Designing a nanobody against a Pseudoalteromonas TIGR02444 family protein

The target, a TIGR02444 family protein from Pseudoalteromonas (possibly one domain of it): MTSPNKTKTVDISAEGFWHFSCEEYAQNKYYSKGKQSFNLLELQNKFGKNVNICLLMLYLDKFQIKSNQEVLLKLIQTITHFDTTYLLPLRMLRKKLKSQYDDIELYKSIRSKLLDAELLMEKHQQSQLIVTLKNYSLTHNDLVDNLSFYLNFNEKLI

The starting nanobody: QVQLQESGGGLVQPGGSLRLSCAASGSLDLIFAMGWYRQTPGNQRELVATILGNIAILYADSLKGRFTISRENAENTVYLQMNSLKPEDTAIYYCKYIDRIEDGTLENYWGQGTQVTVSS

Folding the sequences together gives this model.
């Protein structure tokens, strides 16, 4: 009888997480929530889910590592300050700038540069999530669906 | 309404080089990603390379560093430089753009494809 549910997150890295995330973005897949499917930005915009936590849950699913409520709450805590202080204001600035410019080509150029800055800030947020994750020993499990766990998680319970 | 046009494909000898380009016409809002896929008969399209914004580049592991993706700032054009071409690289190459429309949706656009044939 051998059922070793060994716990390992040691080999999960911010660099690997970013590479995986770029692959997921390139595919632009749709993910099930209830009876419908949504892409990553729709999960954020319609349901308030953080795209980097969604990507991290998918990344853990790839390695068959099971998350739990305690870890998920800490991951949510990790991103809240960075989101409210940096990412959300940057996105709002990008939206407000559209109304200030008559020159659509100048506006598009500015938006492209703001997208690059946003992507770098999101990459930094991924590093923060990996640091938080490494504080925990997580269980290997052959049957994981961490994304569905997060998508059905009610953040108001914290 | 958005149309992607690939160019630069054709017939080339093994060991040769080609440079593919893809340009968009029509109204794109904010280009989130530009990339290249390829497809052989009977198989699904496979990723060759992608670039997110101007900062993140990803290549398929199988290409062994023979291909380089790049982006031209002024024209929303993506390039694929293919060097040391092998018969196994024979495929239809498709460009793909992902547009981030203003209210947060990501839209996929595909080109019509360009044939690359590597044979002696």
């Amino acid at each position: 009888m051998t059922s070793p549910n060994k716990t390992k997150t040691v080999d999960i890295s911010a660099e690997g997480f970013w590479h995986f995330s770029c692959e997921e973005y390139a595919q632009n897949k749709y993910y099930s929530k209830g009876k419908q499917s949504f892409n990553l930005l729709e999960l954020q915009n319609k349901f308030g889910k953080n795209v980097n936590i969604c990507l991290l849950m998918l990344y853990l699913d790839k390695f068959q590592i099971k998350s739990n409520q305690e870890v998920l709450l800490k991951l949510i805590q990790t991103i809240t300050h960075f989101d409210t202080t940096y990412l959300l204001p940057l996105r709002m600035l990008r939206k407000k700038l559209k109304s200030q410019y008559d020159d659509i080509e100048l506006y598009k150029s500015i938006r492209s540069k703001l997208l690059d800055a946003e992507l770098l800030m999101e990459k930094h947020q991924q590093s923060q999530l990996i640091v938080t994750l490494k504080n925990y020993s997580l269980t290997h499990n052959d049957l994981v669906d961490n994304l569905s766990f997060y998508l059905n998680f009610n953040e108001k319970l914290i | 309404q958005v149309q992607l046009q690939e160019s630069g494909g054709g017939l080339v000898q093994p060991g040769g080089s080609l440079r593919l380009s893809c340009a968009a016409s029509g109204s794109l809002d904010l280009i989130f990603a530009m990339g290249w896929y390829r497809q052989t008969p009977g198989n699904q399209r496979e990723l060759v390379a992608t670039i997110l914004g101007n900062i993140a580049i990803l290549y398929a592991d199988s290409l062994k560093g023979r291909f380089t993706i790049s982006r031209e700032n002024a024209e929303n054009t993506v390039y694929l430089q293919m060097n040391s071409l092998k018969p196994e690289d024979t495929a239809i190459y498709y460009c793909k753009y992902i547009d981030r429309i203003e209210d947060g949706t990501l839209e996929n656009y595909w080109g019509q494809g360009t044939q690359v044939t590597v044979s002696s």

The site is mostly helical. It includes the target's stretch from W18 to N28, a nearby patch from N39 to N45, a basic group spanning R91 to K98, and a helix running from R111 to L120. The nanobody meets it with all three CDR loops and part of its framework. Residues are numbered sequentially along each chain, without an antibody numbering scheme.

All structures and binding changes here are computed by a model that scores predicted interfaces, and none is measured. Each variant is built on the running best and compared with it.

1. What does F32Y do in CDR1? The binder's F32 packs against the target's Y25, L115 and L119. Prediction: the variant scores far below the running best. Tyrosine keeps Y25 and L115 but loses L119, while the binder's Y59 gains a backbone hydrogen bond to the target's H19. The added hydroxyl may be hard to accommodate in this greasy patch.

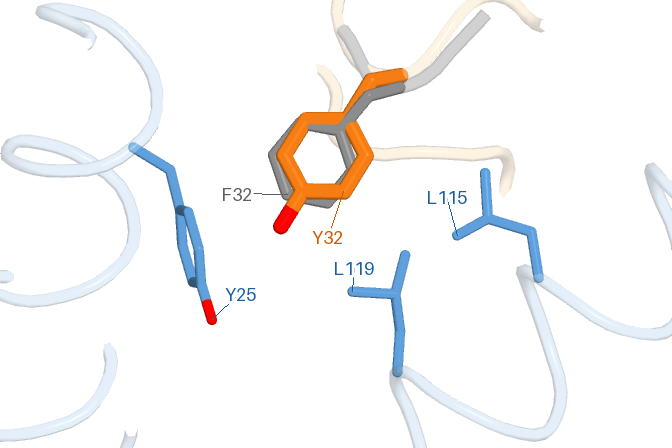
F32Y beside the target's Y25, L115 and L119, with the old side chain gray, the new one orange and target residues blue. In every panel, a dashed line is a polar contact in that particular model; the discussion ignores those that don't recur across predictions.

2. How does N108R fare in CDR3? The binder's N108 packs on the target's N28 and hydrogen bonds to it. Prediction: it lands far below the running best. Arginine finds no lasting partner, and the binder's L106 also loses its backbone hydrogen bond to N28. A long, charged side chain seems unable to replace the close pairing of two amides.

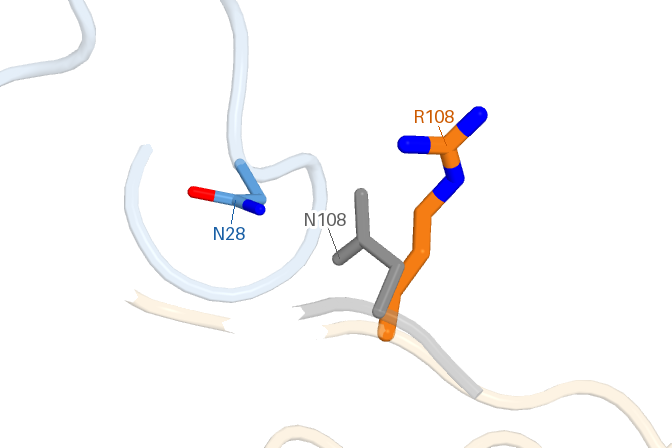
N108R with the target's N28.

3. What happens with I31Q? This CDR1 isoleucine only grazes the target's L115. Prediction: the score falls far below the running best. Glutamine makes no stable target contact, and over in CDR3, L106 loses its backbone bond to the target's N28. So light an original contact hardly explains the drop; the isoleucine may help shape the binder's loops.

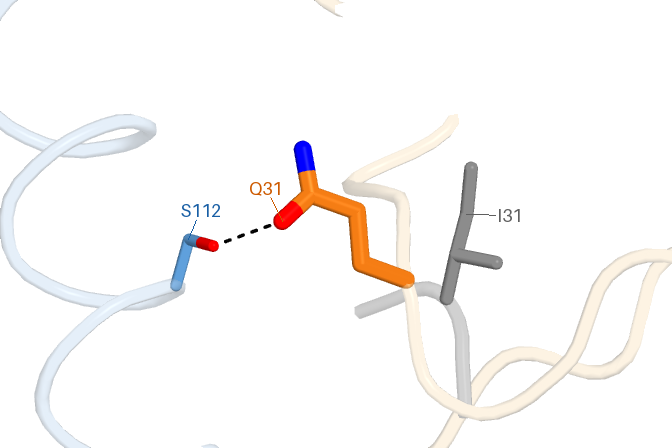
I31Q with the target's S112.

4. Where does D29S land? In CDR1, D29 forms a salt bridge with the target's R111. Prediction: the variant scores about level with the running best, so aspartate stays. Serine hydrogen bonds to the same arginine, suggesting that a neutral polar partner serves about as well as a charged one.

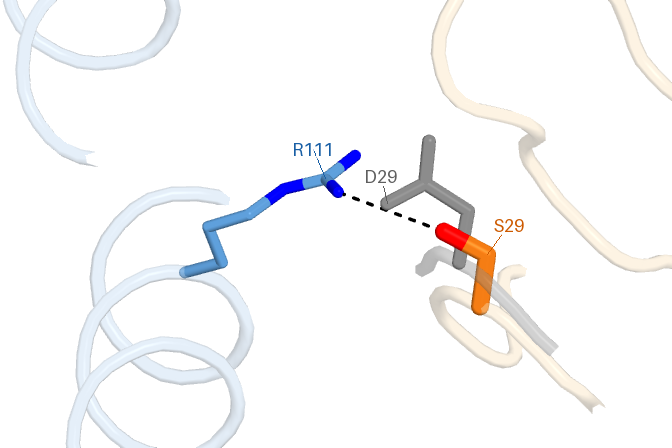
D29S with the target's R111.

5. How about F32I? This puts a branched aliphatic residue where the binder's ring meets the target's Y25, L115 and L119. Prediction: far below the running best. Like tyrosine, isoleucine holds Y25 and L115 and lets go of L119. Being hydrophobic is apparently not enough, and branching next to the backbone may give the wrong shape.

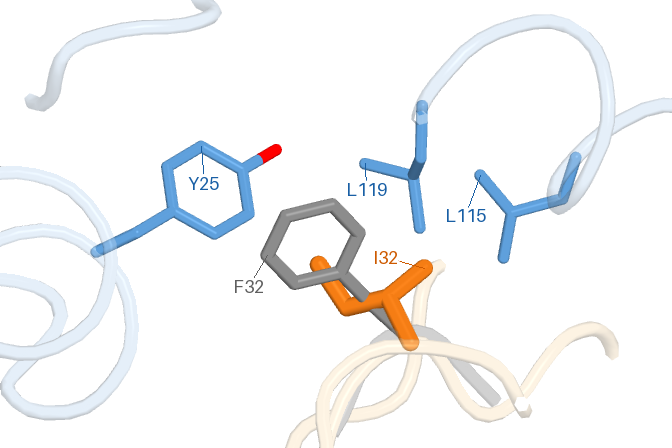
F32I with the target's Y25, L115 and L119.

6. What is the effect of K96M? At the base of CDR3, K96 hydrogen bonds to the backbone of the target's A26 and Q27. Prediction: this one scores below the running best. Methionine merely brushes A26, though the binder's D29 gains a backbone bond to the target's R111. Methionine has similar reach but no amine, so it probably leaves the carbonyls at this helix end without their donor.

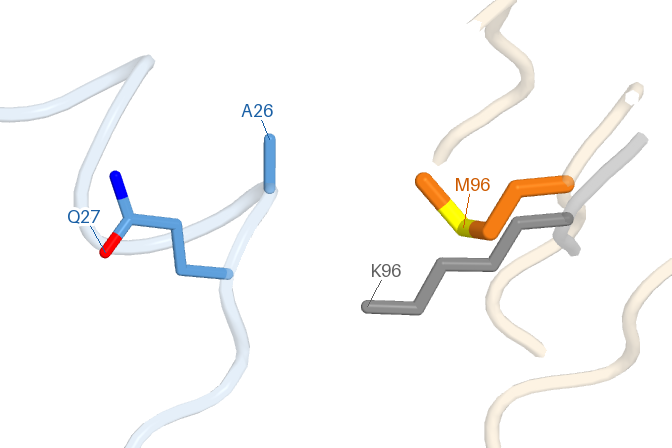
K96M with the target's A26 and Q27.

7. What follows from I98Q? The binder's I98, in CDR3, rests against the target's A26. Prediction: the variant comes in far below the running best. Glutamine hydrogen bonds to the backbone of the target's Y25, and the binder's L30 picks up R94. However, the binder's L106 and N108 both lose their hydrogen bonds to the target's N28. The new polar contact seems to come at the cost of the loop's placement.

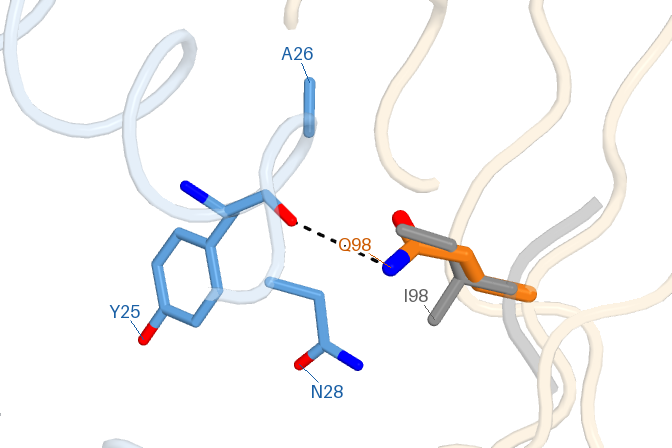
I98Q with the target's Y25, A26 and N28.

8. And I98V? This trims one carbon from the same binder side chain over the target's A26. Prediction: it scores on a par with the running best, and isoleucine is retained. Valine only just reaches A26, while framework L47 gains contact with the target's E23. Set beside glutamine, this suggests that nonpolar, branched character matters more than tight packing on A26.

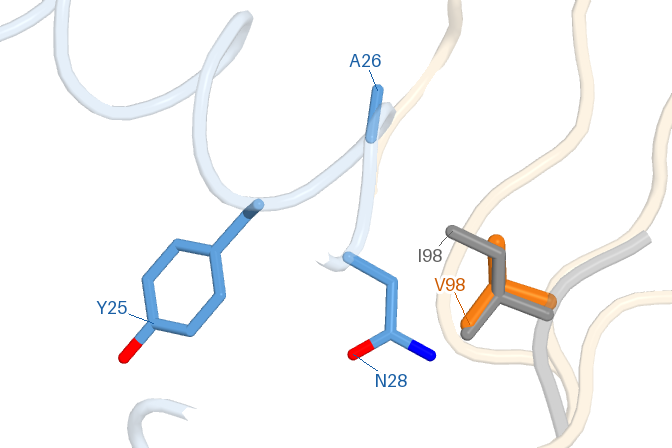
I98V with the target's Y25, A26 and N28.

9. How does L58Y play out in CDR2? The binder's L58 lies across the target's H19, C22 and E23. Prediction: the variant scores above the running best and takes its place. Tyrosine keeps that packing and adds a hydrogen bond to E23, while the binder's L47 settles against E23 and A26. A broad ring with a hydroxyl plausibly suits this partly polar helix face.

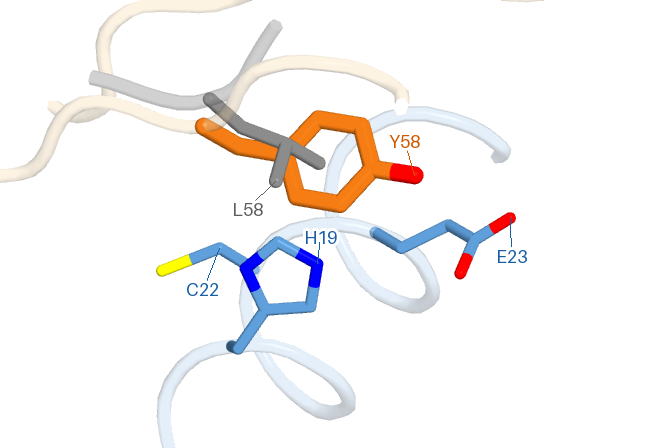
L58Y with the target's H19, C22 and E23.

10. What does F32D bring? With Y58 in place, the binder's F32 packs on the target's Y25 and L115. Prediction: a score below the running best. Aspartate keeps L115 and forms a salt bridge with the target's R111, but gives up Y25. Amid other shifts, the binder's L30 leaves L115 and its Y37 loses a hydrogen bond to the backbone of the target's A26. The charge pair probably cannot repay the lost packing.

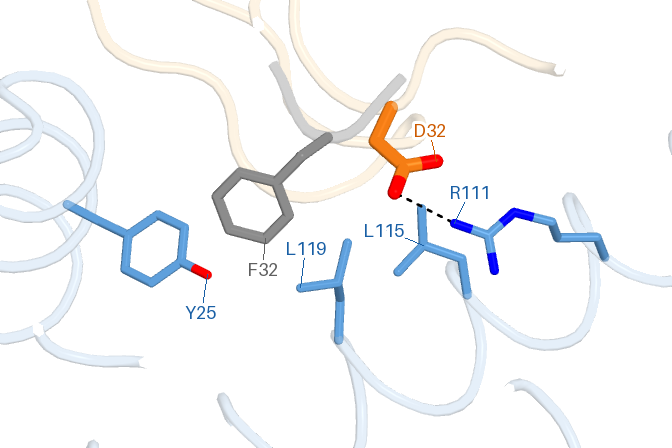
F32D with the target's Y25, R111, L115 and L119.

11. Where does F32L come out? Again the change replaces the binder's ring against the target's Y25 and L115. Prediction: it scores above the running best and is carried forward alongside L58Y. Leucine packs on Y25 and L119, the residue that tyrosine, isoleucine and aspartate all miss, so its shape may fit the patch better. The binder's E102 also trades a salt bridge with the target's K98 for bridges with R94 and R111, which could contribute. These gains come even as the binder's D29 nears the target's like-charged D102.

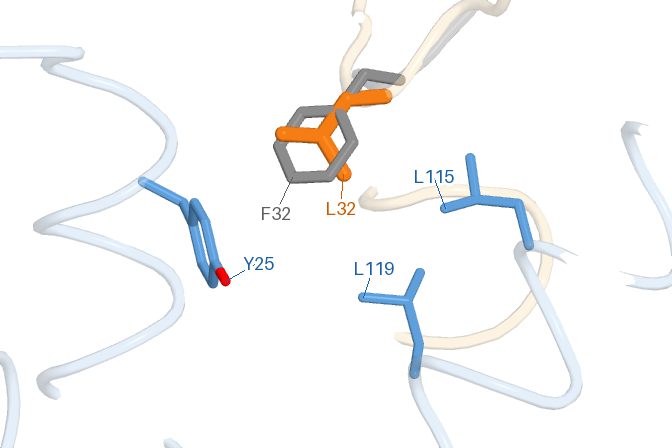
F32L with the target's Y25, L115 and L119.

12. What comes of I55Y? In CDR2, I55 packs against the target's D116, L119 and L120. Prediction: the result is far below the running best. The model cannot place this variant with confidence, so there are no new contacts to interpret. The ring may simply be too bulky here.

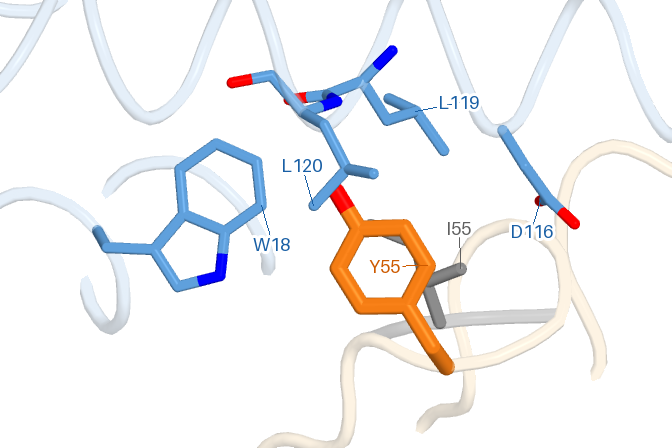
I55Y with the target's W18, D116, L119 and L120.

13. How does T105N compare? In the running best, this CDR3 threonine hydrogen bonds to the target's N39 and E42 and packs on E42. Prediction: asparagine scores below the running best. It makes neither hydrogen bond and only skims E42, and the binder's L32 slips off the target's Y25. Both residues are polar, so the position of threonine's hydroxyl is probably what counts.

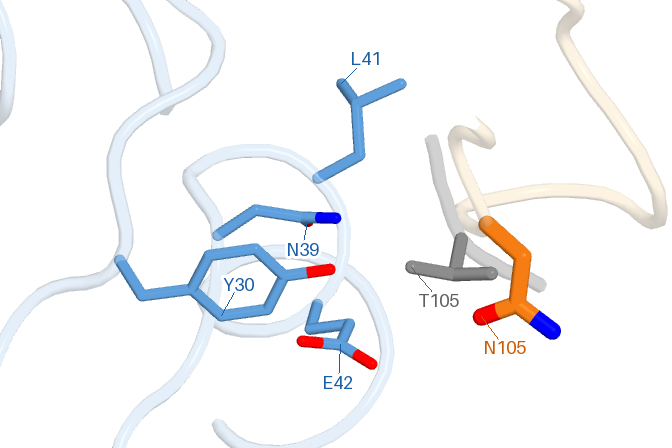
T105N with the target's Y30, N39, L41 and E42.

14. What does R100K do? The binder's R100, in CDR3, packs on the target's L41 and sits near the similarly charged R91 and R94. Prediction: the variant drops below the running best. Lysine keeps L41 and now lies close to R94 but not R91, which ought to ease repulsion, so the local contacts do not explain the result. Losses in CDR1 may matter: D29 stops packing on the target's K98, and L30 leaves its S112.

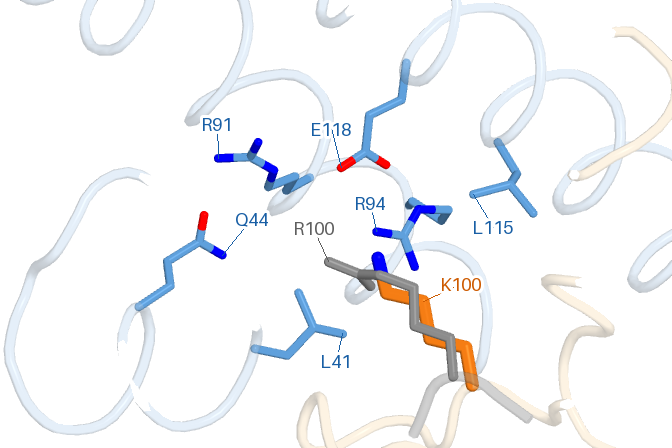
R100K with the target's L41, Q44, R91, R94, L115 and E118.

15. What about N108L? The binder's asparagine still packs on and hydrogen bonds to the target's N28, and leucine is a nonpolar residue of similar size. Prediction: it scores far below the running best. No reliable pose emerges. Together with the arginine result, this suggests that the position needs both a compact side chain and a hydrogen bond.

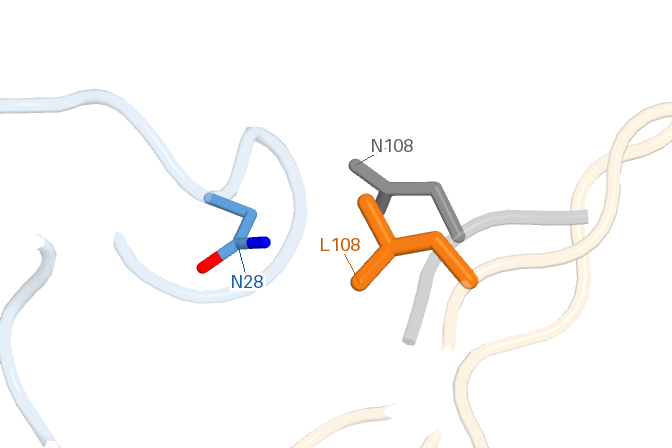
N108L with the target's N28.

16. How does L106K turn out? The binder's L106 packs on the target's N28, N39 and L41, and its backbone hydrogen bonds to both asparagines. Prediction: lysine puts the design far below the running best. It still touches N28 and L41, but the backbone bonds vanish, and the binder's L32 loses the target's Y25 and L119. Leucine probably seats CDR3 in a way that supports the wider interface.

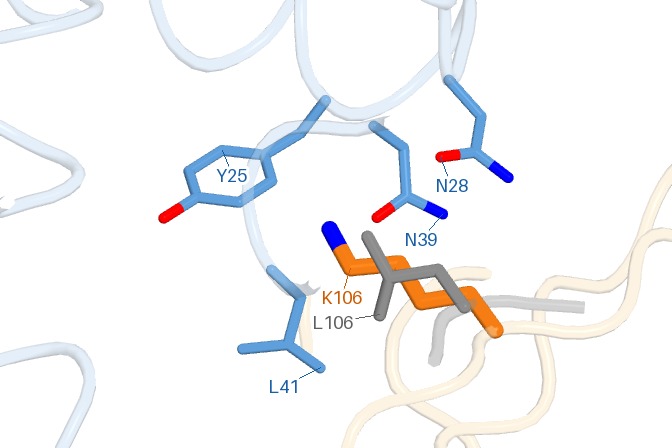
L106K with the target's Y25, N28, N39 and L41.

17. What is the effect of Y58I? The binder's Y58 now packs on the target's H19 and E23 and hydrogen bonds to E23. Prediction: the score sits far below the running best. Isoleucine touches H19, C22 and E23, as the original leucine does, but cannot make that hydrogen bond, and the binder's L47 loses the target's A26. Both aliphatic residues trail tyrosine, which points to the value of its ring and hydroxyl.

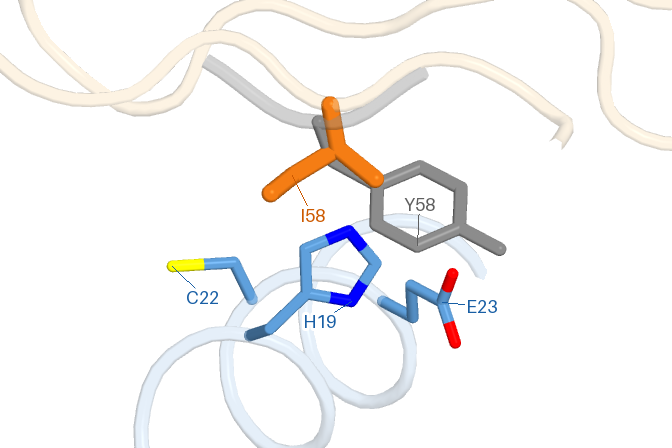
Y58I with the target's H19, C22 and E23.

The best design overall carries F32L+L58Y and scores far above the start, with a confidently predicted interface. Its sequence: QVQLQESGGGLVQPGGSLRLSCAASGSLDLILAMGWYRQTPGNQRELVATILGNIAIYYADSLKGRFTISRENAENTVYLQMNSLKPEDTAIYYCKYIDRIEDGTLENYWGQGTQVTVSS

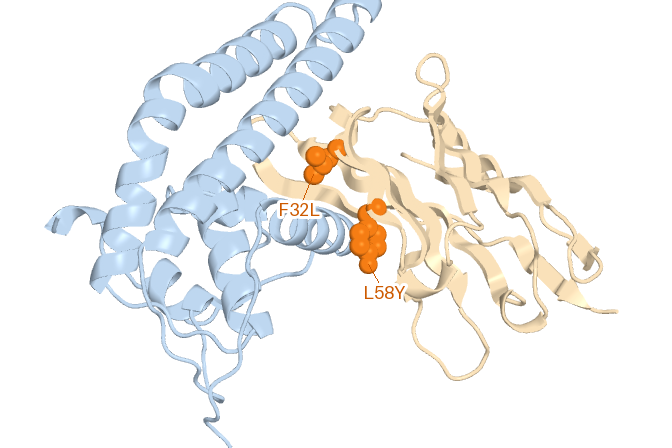
The final complex, with the target pale blue, the binder pale orange and the side chains that differ from the start as orange spheres.

What does this target want from a binder? The predictions favor leucine at binder position 32, against the target's Y25 and L119, and tyrosine at 58, lying on H19 and hydrogen bonding to E23. In CDR3 they favor L106 and N108 around the target's N28, T105 at its N39 and E42, and K96 donating to the backbone of A26 and Q27. They also prefer isoleucine at binder positions 31 and 55, and arginine over lysine at 100. There is some latitude at 29, where aspartate and serine score alike, and at 98, which takes isoleucine or valine.

The predictions argue against tyrosine, isoleucine or aspartate at 32, tyrosine at 55, aliphatic residues at 58, glutamine at 31 or 98, and changes that disturb the hydrogen bonds to the target's N28. A new hydrogen bond or salt bridge appears most useful when the packing around it survives.